The target is a DUF488 domain-containing protein from Archaea.

Target sequence: MKKRIFLSFMTLFTRCILSSRDLRDGLRISVMSRHTLEDGITPDPRIHHTLYDEWNRVLSAPAKFVGAYYRKEIDWKLFEKSYLEYLKEPVIAYHVENIARIAFSLPITLLCIEEKADRCHRRLLAEECQWHMPGLEVIHR

Starting nanobody, numbered sequentially from its first residue: EVQLVESGGGLVQAGESLRLSCAASGSIDGINYMGWYRQPPGKQREGVAAIYSSGRLRYAESVKGRFAISKANAKNTVYLQMNSLRPEDTAVYYCKVNTEDAAYWGQGTQVTVSS

Co-folded model of the target and the binder:
């Protein structure tokens, strides 16, 4: 039992993409739909390619949900429901399980633009990974 | 660090109910997840039910409609009400709690459902 041992594998983190790299981050994966300002067009100059190691667009929130949320056409509850249904589609669920499985051998940090995970799809994705892989430790930084 | 104390397991007959409890103590600030997992004999540990910091609930498909997870925030305690128990629910049940920097597991409590 015990468990609070200093092991960094089997851990999935979430962080803001603008956060400074931390030795605990492992593989930093952007799950943003786009690396743009809120207009969905203008590149966000704060998001330099060195801030992430991989950009996983399959697991990002579909652009239509992101756009509707920012235009205030849907609230967080509907965005959350829509994204969770997306993650349960068979092809998408396969990718969720794959990320969860990789996290068993090296730390992964999922990145979005929001400072906190409360209203960010990165939290939902990480929690879905944990559900599929019970031994996975999920930490929202 | 967080300490978890589980209780409520036991031996029951099919169709009966049990209520599991898991009390968290210690450095409990920042708890953002509380959940139940189980390990049936000879099988790997699997998710049963969870409460996320948002209040969202999740259940394994095999227990939907029969099990209910809840929490008492003032006591930092999560409960699992298990109704209409079946022999296949026989397992060691584990409480899991996540904080911002670590995950903690309870020691497990045996639930055995006889036919």

None of the nanobodies described here has been made or tested: structures and outcomes alike are computed, and every statement about binding is a prediction.

**Mutant 1: R56K**

The edit is in CDR2. In the starting design, binder R56 forms salt bridges with target E80 and E127 and lies against L84, with the like charge of target R123 close by. Lysine keeps the positive charge on a different side chain.

Predicted binding is reduced, and the starting design remains the running best. The model finds no dependable placement for K56, so its contacts can't be read. Since the charge is kept, loss of charge can't be the cause, and the contacts offer no other explanation.

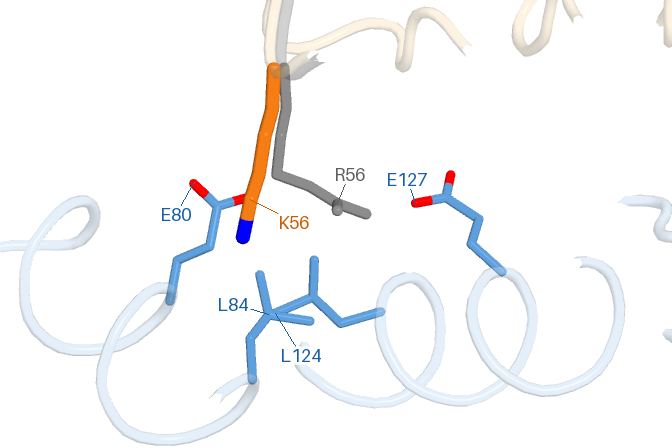
R56K laid onto the earlier pose, with the old side chain in gray, the new one in orange and target residues E80, L84, L124 and E127 in blue. Dashes in these pictures mark polar contacts in a single prediction; the description keeps to bonds found in a majority of the models.

**Mutant 2: N32Y, Y59M, D101N**

Three edits go into the starting design. N32, in CDR1, has no lasting contact with the target. Y59, in CDR2, only grazes target W131, and D101, in CDR3, lies at the edge of target E137 and I139. The edits bring an aromatic ring to 32, remove one from 59 and take the negative charge off 101.

This is a poorer predicted binder, and none of the edits is kept. The new residues have no reliable modelled position. The old contacts were all slight, so they don't explain the drop, and nothing here separates one edit from another.

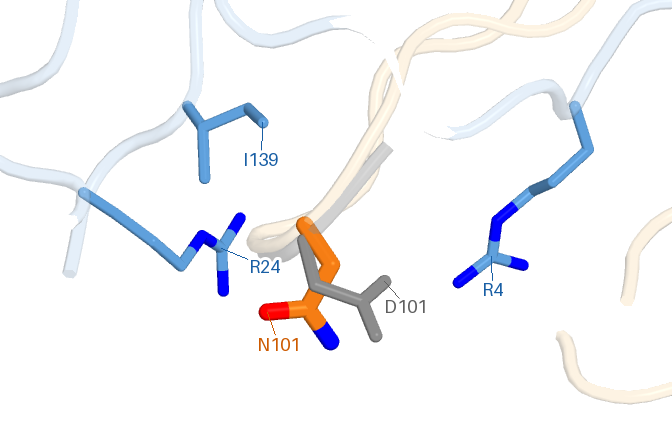
D101N laid onto the earlier pose, near target residues R4, R24 and I139.

**Mutant 3: S54E**

S54 sits in CDR2, where it makes only slight contact with target E80 and R123. The edit replaces a small polar side chain with a longer, negatively charged one.

Predicted binding is essentially unchanged, so the running best is still the starting design. E54 gains a salt bridge with target R123, but it also comes close to two target residues of its own charge, E80 and E127. The likely reading is that attraction and repulsion roughly cancel.

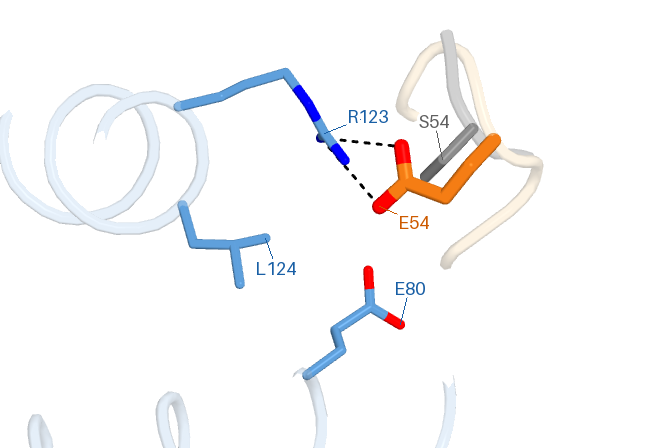
S54E, with target residues E80, R123 and L124.

**Mutant 4: Y52F, R58L, Y104F**

Y52, in CDR2, packs against target E127. R58, also in CDR2, pairs its charge with target E128 and rests on W131. Y104, in CDR3, has no steady contact. Two tyrosines lose their hydroxyls, and an arginine becomes an uncharged leucine.

The mutant is expected to be a weaker binder, and the running best doesn't change. The model gives no trustworthy position for any of the three new residues. Leucine can't form a salt bridge with E128, which may contribute, but the three edits can't be told apart.

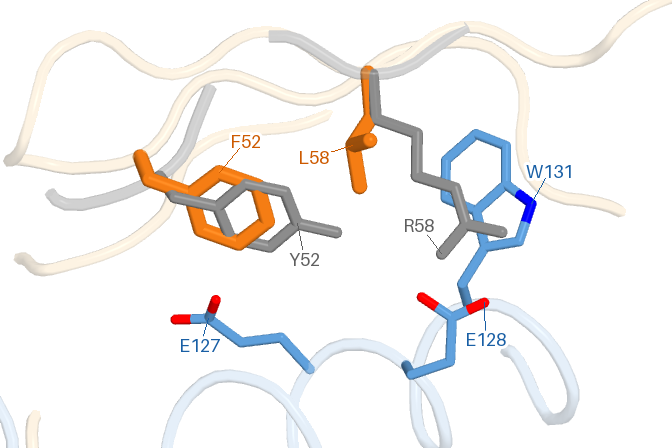
R58L and Y52F laid onto the earlier pose, with target residues E127, E128 and W131.

**Mutant 5: Y52N**

Here position 52 changes alone. The tyrosine that packs on target E127 becomes asparagine, which is smaller, polar and has no ring.

Predicted binding is about the same, and the edit is not carried forward. The pose shifts, leaving N52 in light contact with target E80, R123, L124 and E127. Nearby, binder S54 gains a hydrogen bond to E80, while binder R56 loses its salt bridge with E127. The aromatic ring at 52 therefore seems dispensable in this setting, perhaps because the neighboring contacts rearrange around it.

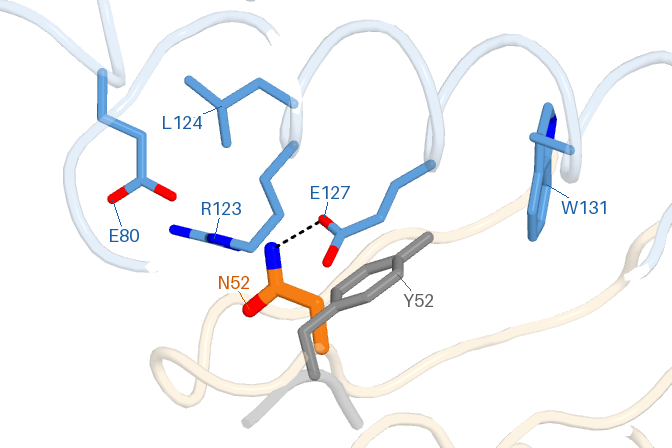
Y52N, with target residues E80, R123, L124, E127 and W131.

**Mutant 6: Y59M, E100L, D101Y**

Y59 touches target W131 lightly. In CDR3, E100 just reaches target I139, and D101 lies beside E137 and I139. The edits remove the ring at 59 and both negative charges in CDR3, putting leucine at 100 and tyrosine at 101.

Predicted binding is reduced, and the starting design stays in place. None of the new side chains is positioned with any certainty. Greasier residues near I139 might have looked promising, but the contacts don't show why the combination falls short.

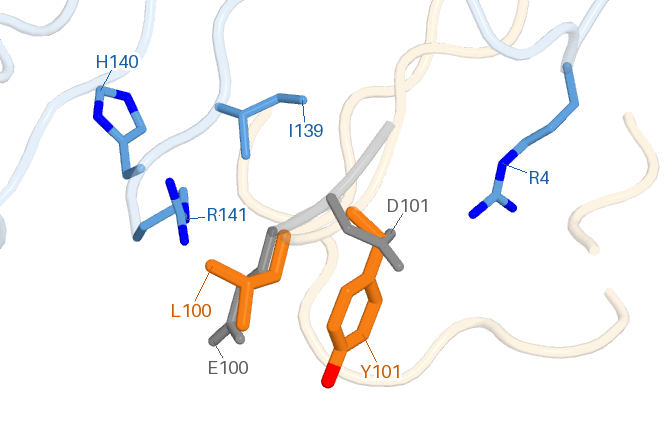
E100L and D101Y laid onto the earlier pose, near target residues R4, I139, H140 and R141.

**Mutant 7: A50L, R58K, A102I**

A50, in CDR2, brushes target W131. R58 pairs with target E128 and packs on W131. A102, in CDR3, makes marginal contact with target E137 and I139. Two alanines become larger nonpolar residues, while lysine keeps the positive charge at 58.

This mutant is a poorer predicted binder, so all three edits are dropped. The computed interface is too uncertain to give contacts for them. Extra bulk at 50, beside W131, may be hard to accommodate, though no mutant tests that edit alone.

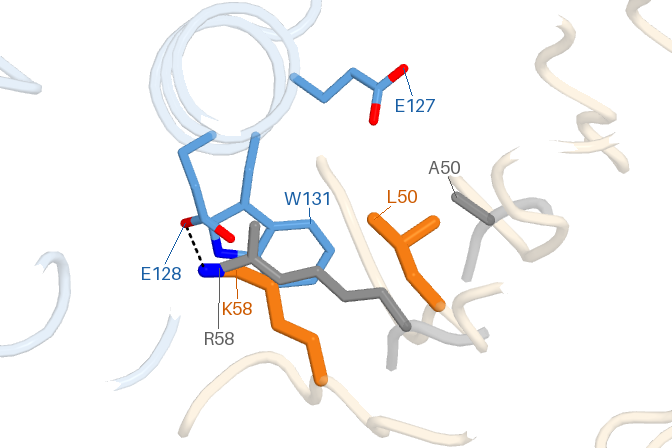
R58K and A50L, with target residues E127, E128 and W131.

**Mutant 8: R56P, R58K, D101Y**

R56 bridges to target E80 and E127 and packs on L84. R58 bridges to E128 and packs on W131. D101 makes slight contact with E137 and I139. Proline removes the charge at 56, lysine retains it at 58, and tyrosine replaces the acid at 101.

Predicted binding is unchanged, near enough, and the running best stands. P56 keeps only the contact with L84, whereas K58 preserves both the E128 salt bridge and the packing on W131, as its retained charge would suggest. Y101 lightly touches I139 and H140. The pose also shifts: binder N32 now packs on target R123, Y37 on W131, and Y52 on L84 instead of E127, while the K96 side chain loses its hydrogen bonds to the backbone of target P134 and L136.

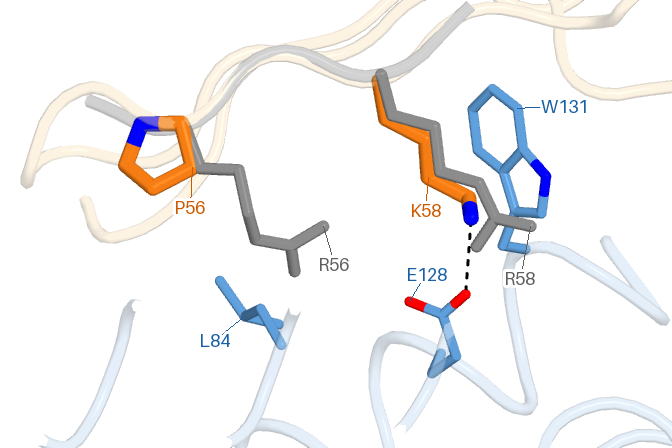
R56P and R58K, with the old binder laid onto the new pose and target residues L84, E128 and W131.

**Mutant 9: S54E, R58K, A103S**

Still starting from the original design, this mutant puts glutamate at 54, where serine barely contacts E80 and R123, and lysine at 58, where arginine bridges to E128 and packs on W131. In CDR3, A103 packs on target E137 and hydrogen-bonds to it through its own backbone. Serine adds a hydroxyl there.

Predicted binding is greatly improved, and all three edits enter the running best. E54 now forms a salt bridge with target R119. K58 keeps its contacts with E128 and W131, despite the like charge of target K88 nearby. S103 gains a hydrogen bond to Q130 and keeps its backbone bond to E137. The pose shifts, so that K96 and N98 also hydrogen-bond to Q130 and E100 packs on H140, while K96 gives up P134 and L136. Better matched charge and polarity probably help, but the credit is shared: S54E alone made little difference, and the other two edits are not isolated.

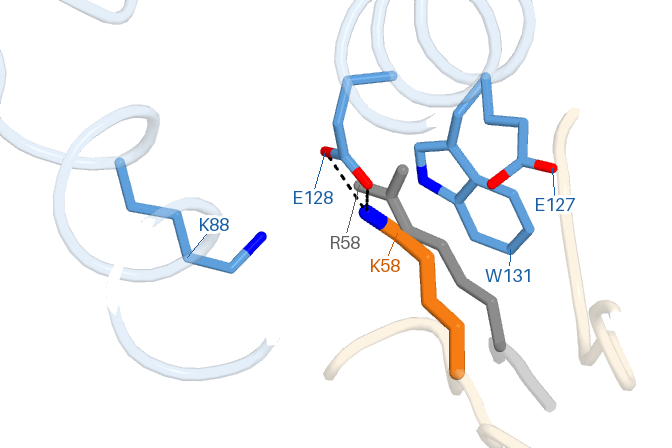
R58K, with target residues K88, E127, E128 and W131.

**Mutant 10: E54Y, R56Y, K58Y**

Three charged CDR2 residues of the new running best become tyrosine. E54 bridges to target R119, R56 to E80 and E127 while packing on E80 and L84, and K58 to E128 while packing on W131.

The result is expected to be a weaker binder, and the charged residues stay. Y54 packs on target W76 and K77 and hydrogen-bonds to R119, Y56 packs on K81 and L84, and Y58 on K88 and W131. With the shifted pose, N32 packs on R123, Y52 on L84, and S53 hydrogen-bonds to E80, but E100 leaves H140 and S103 loses its backbone bond to E137. The new aromatic contacts probably don't make up for the lost salt bridges.

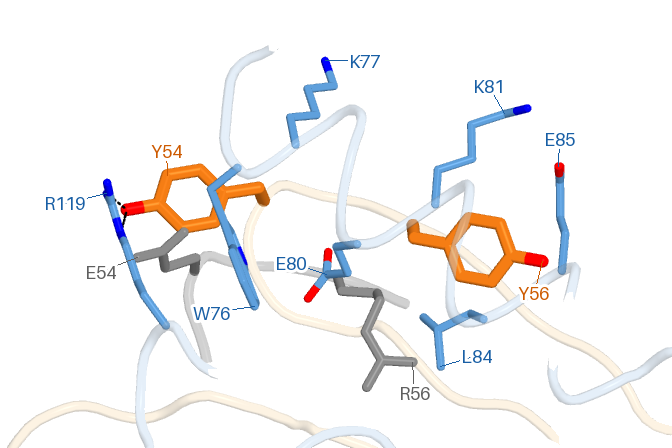
R56Y and E54Y, with target residues W76, K77, E80, K81, L84, E85 and R119.

**Mutant 11: K58G, Y59F, E100D**

K58 pairs with target E128 and packs on W131, which Y59 lightly touches. E100 forms a salt bridge with target R123, packs on H140 and shares a backbone-to-backbone hydrogen bond with it. The edits remove the side chain at 58, the hydroxyl at 59 and one carbon's length at 100.

Predicted binding is much reduced, and the running best is kept. The new residues can't be placed with confidence. Glycine has no side chain to pair with E128, a plausible contributor, though the other edits may share the blame.

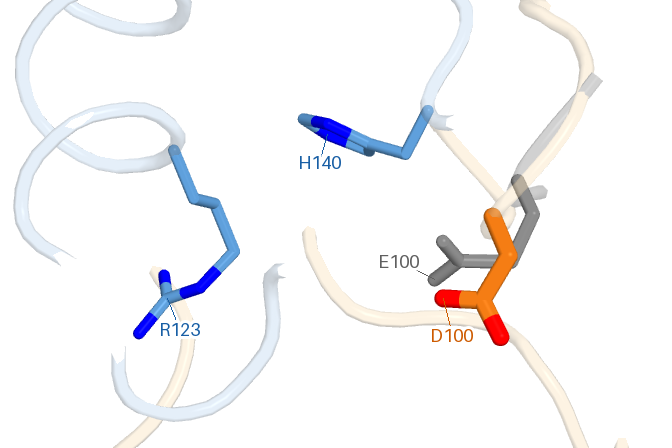
E100D, with target residues R123 and H140.

**Mutant 12: S53T, N98Y, Y104L**

S53, in CDR2, makes faint contact with target R123. N98, in CDR3, hydrogen-bonds to target Q130. Y104 has no steady partner. Threonine is a modest enlargement at 53, tyrosine a large one at 98, and leucine removes the ring at 104.

This is a far poorer predicted binder, and no edit is retained. The modelled positions of the new residues are unreliable. Tyrosine may be too bulky for the place N98 occupies by Q130, but the other edits can't be ruled out.

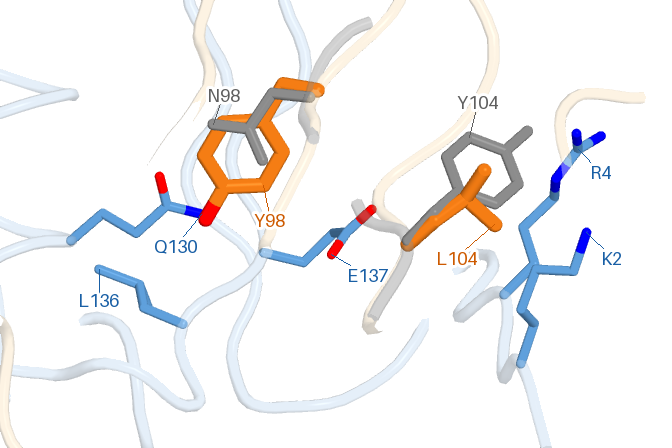
N98Y and Y104L laid onto the earlier pose, near target residues K2, R4, Q130, L136 and E137.

**Mutant 13: N32Q, E54T, E100D**

In the running best, N32 barely contacts target R123, E54 bridges to R119, and E100 bridges to R123 and holds H140. Glutamine lengthens 32, threonine removes the charge at 54, and aspartate shortens the acid at 100.

Predicted binding is about level with the running best, which is left as it is. Q32 packs on R123. T54 gives up R119 for a slight contact with E80. D100 keeps the contacts of E100 with R123 and H140, although the like charge of target D118 is close. Aspartate probably serves here because it carries the same charge.

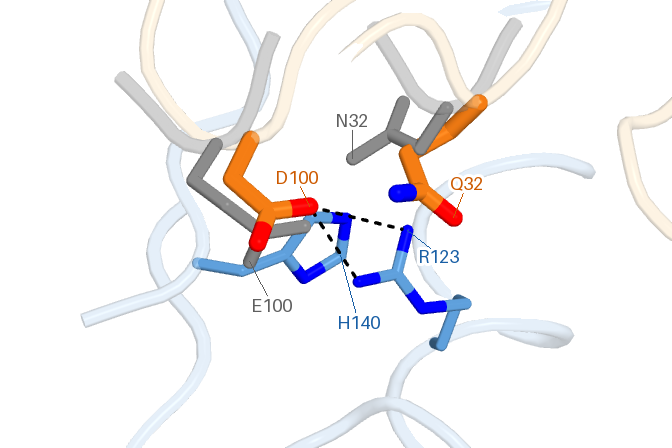
E100D and N32Q, with target residues R123 and H140.

**Mutant 14: A50G, A102R, S103F**

A50 lies lightly against target W131, and A102 against E137 and V138. S103 hydrogen-bonds to Q130, and its backbone does so to E137. The edits trim 50, put a long positive side chain at 102 and a large aromatic one at 103.

Predicted binding falls a long way, and the edits are discarded. No settled arrangement emerges for the new residues. Phenylalanine's side chain can't hydrogen-bond to Q130 as serine's can, which may matter, but the edits were made together.

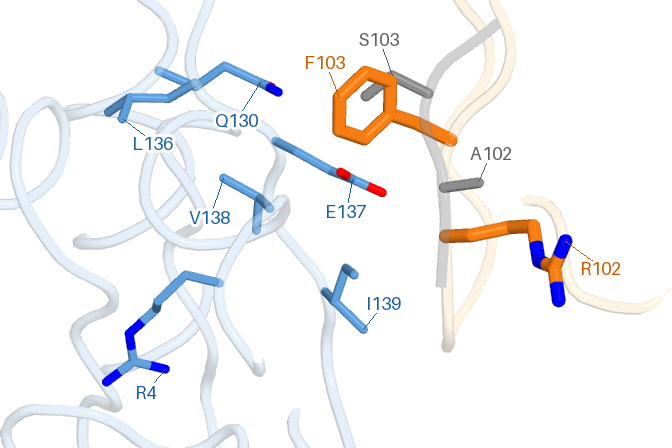
S103F and A102R, with target residues R4, Q130, L136, E137, V138 and I139.

**Mutant 15: S53L**

This is a single edit in CDR2. Serine at 53 hardly meets target R123, and leucine is larger and nonpolar.

The mutant is a far better predicted binder, and L53 joins the running best. It packs on target D118 and R123. The likely gain is from size: leucine fills space that serine leaves open. With nothing else changed, the improvement belongs to this edit.

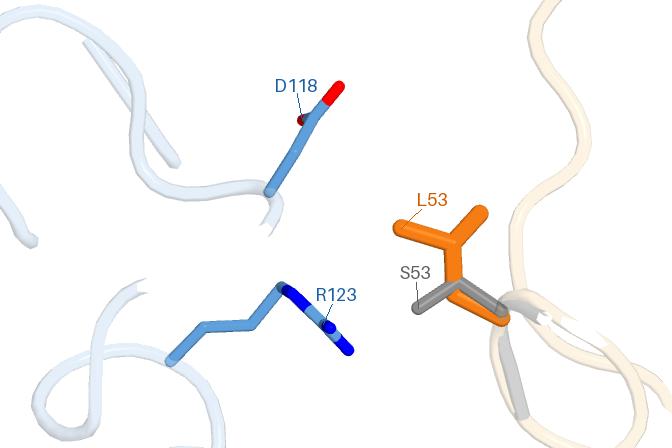
S53L, with target residues D118 and R123.

**Mutant 16: N32Y, N98I, E100S**

N32 now only skims target H140. N98 hydrogen-bonds to Q130. E100 packs on H140 and shares a backbone-to-backbone hydrogen bond with it, with the like charge of D118 nearby. The edits add a ring at 32, a nonpolar side chain at 98 and a short, uncharged one at 100.

Predicted binding is reduced, so the running best keeps all three original residues. Y32 does well on contacts, with a hydrogen bond to D118 and packing on D118, R123 and H140. I98, however, only grazes Q130, V138 and H140, and S100 barely meets H140. K96 swaps its hydrogen bond to Q130 for packing there and a bond to the backbone of L136, and the S103 side chain bonds to the backbone of V138. Isoleucine's inability to hydrogen-bond through its side chain may be part of the cost.

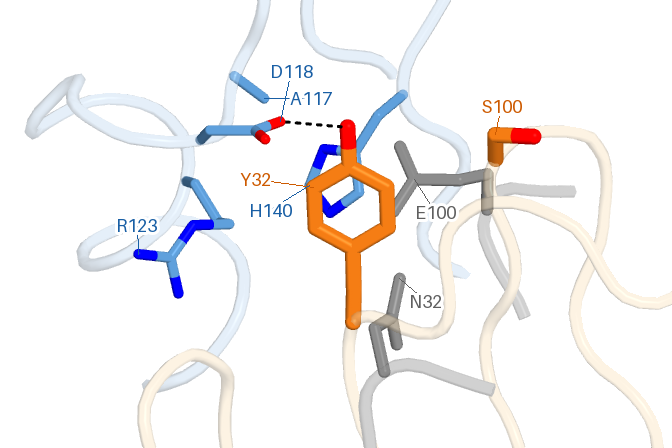
N32Y and E100S, with target residues A117, D118, R123 and H140.

**Mutant 17: N32Y, G55D, A102R**

Tyrosine again replaces N32, which skims target H140. G55, in CDR2, has no steady contact, and A102 makes a marginal one with E137. Aspartate and arginine add opposite charges at these two positions.

Predicted binding is improved, and all three edits are carried forward. Y32 hydrogen-bonds to target D118 and packs on R123 and H140. D55 still has no steady contact, R102 touches E137 no more firmly than alanine did, and K96 loses its hydrogen bond to Q130. Y32, able both to stack and to hydrogen-bond, is the likeliest source of the gain, but no mutant isolates it.

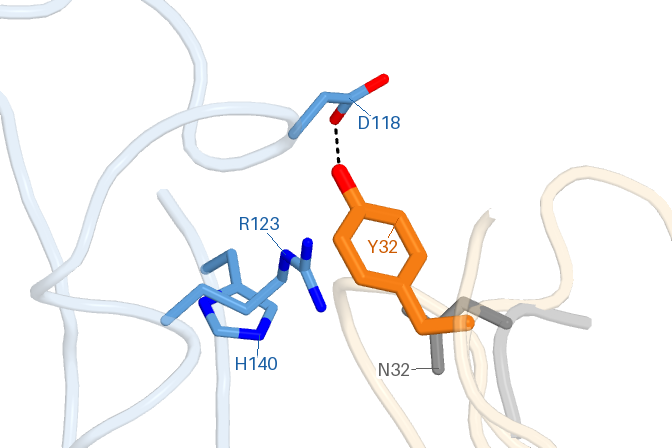
N32Y, with target residues D118, R123 and H140.

**What this target wants from a binder**

Mutant 17 is the overall best, and its predicted binding is far better than that of the starting design. It differs from the start by N32Y, S53L, S54E, G55D, R58K, A102R and A103S.

Final nanobody sequence: EVQLVESGGGLVQAGESLRLSCAASGSIDGIYYMGWYRQPPGKQREGVAAIYLEDRLKYAESVKGRFAISKANAKNTVYLQMNSLRPEDTAVYYCKVNTEDRSYWGQGTQVTVSS

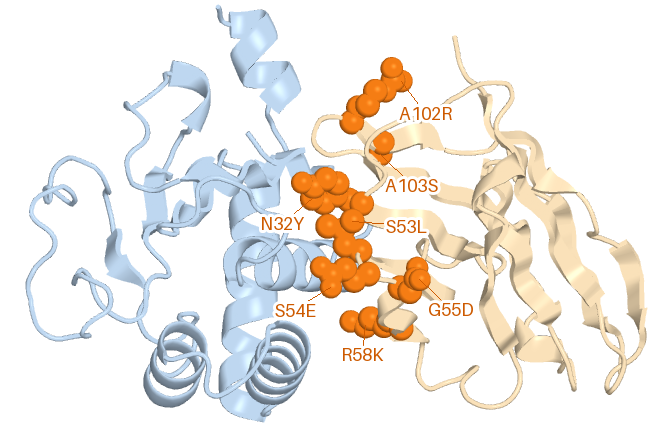
The whole final complex, with the target in pale blue, the binder in pale orange and the side chains that differ from the start as orange spheres.

The clearest lesson is at 53, where the predictions favor a larger nonpolar side chain, leucine, against target D118 and R123. Next to it, tyrosine at 32 suits D118, R123 and H140, though it also appears in poorer mutants and its own effect is unproven.

Position 58 appears to want a positive charge facing E128 and W131. Both arginine and lysine serve, while leucine, glycine and tyrosine appear only in poorer mutants, always alongside other edits. At 56, arginine meets E80 and E127, and lysine alone is worse, yet proline is tolerated in one combination. Glutamate at 54 can pair with R119, but it is neutral by itself and threonine can stand in for it. Position 52 is forgiving, since asparagine does about as well as tyrosine.

In CDR3, a small polar residue is the safer choice at 98 and 103, near Q130 and E137. Tyrosine or isoleucine at 98 and phenylalanine at 103 occur only in poorer mutants. At 100, an acid beside R123 and H140 is the better-supported choice.

The predictions advise against trading the charged CDR2 residues for aromatic ones all at once, and against placing bulk by Q130. Changes at 50, 59 and 104 also deserve caution: they appear only in poorer mutants, though never alone.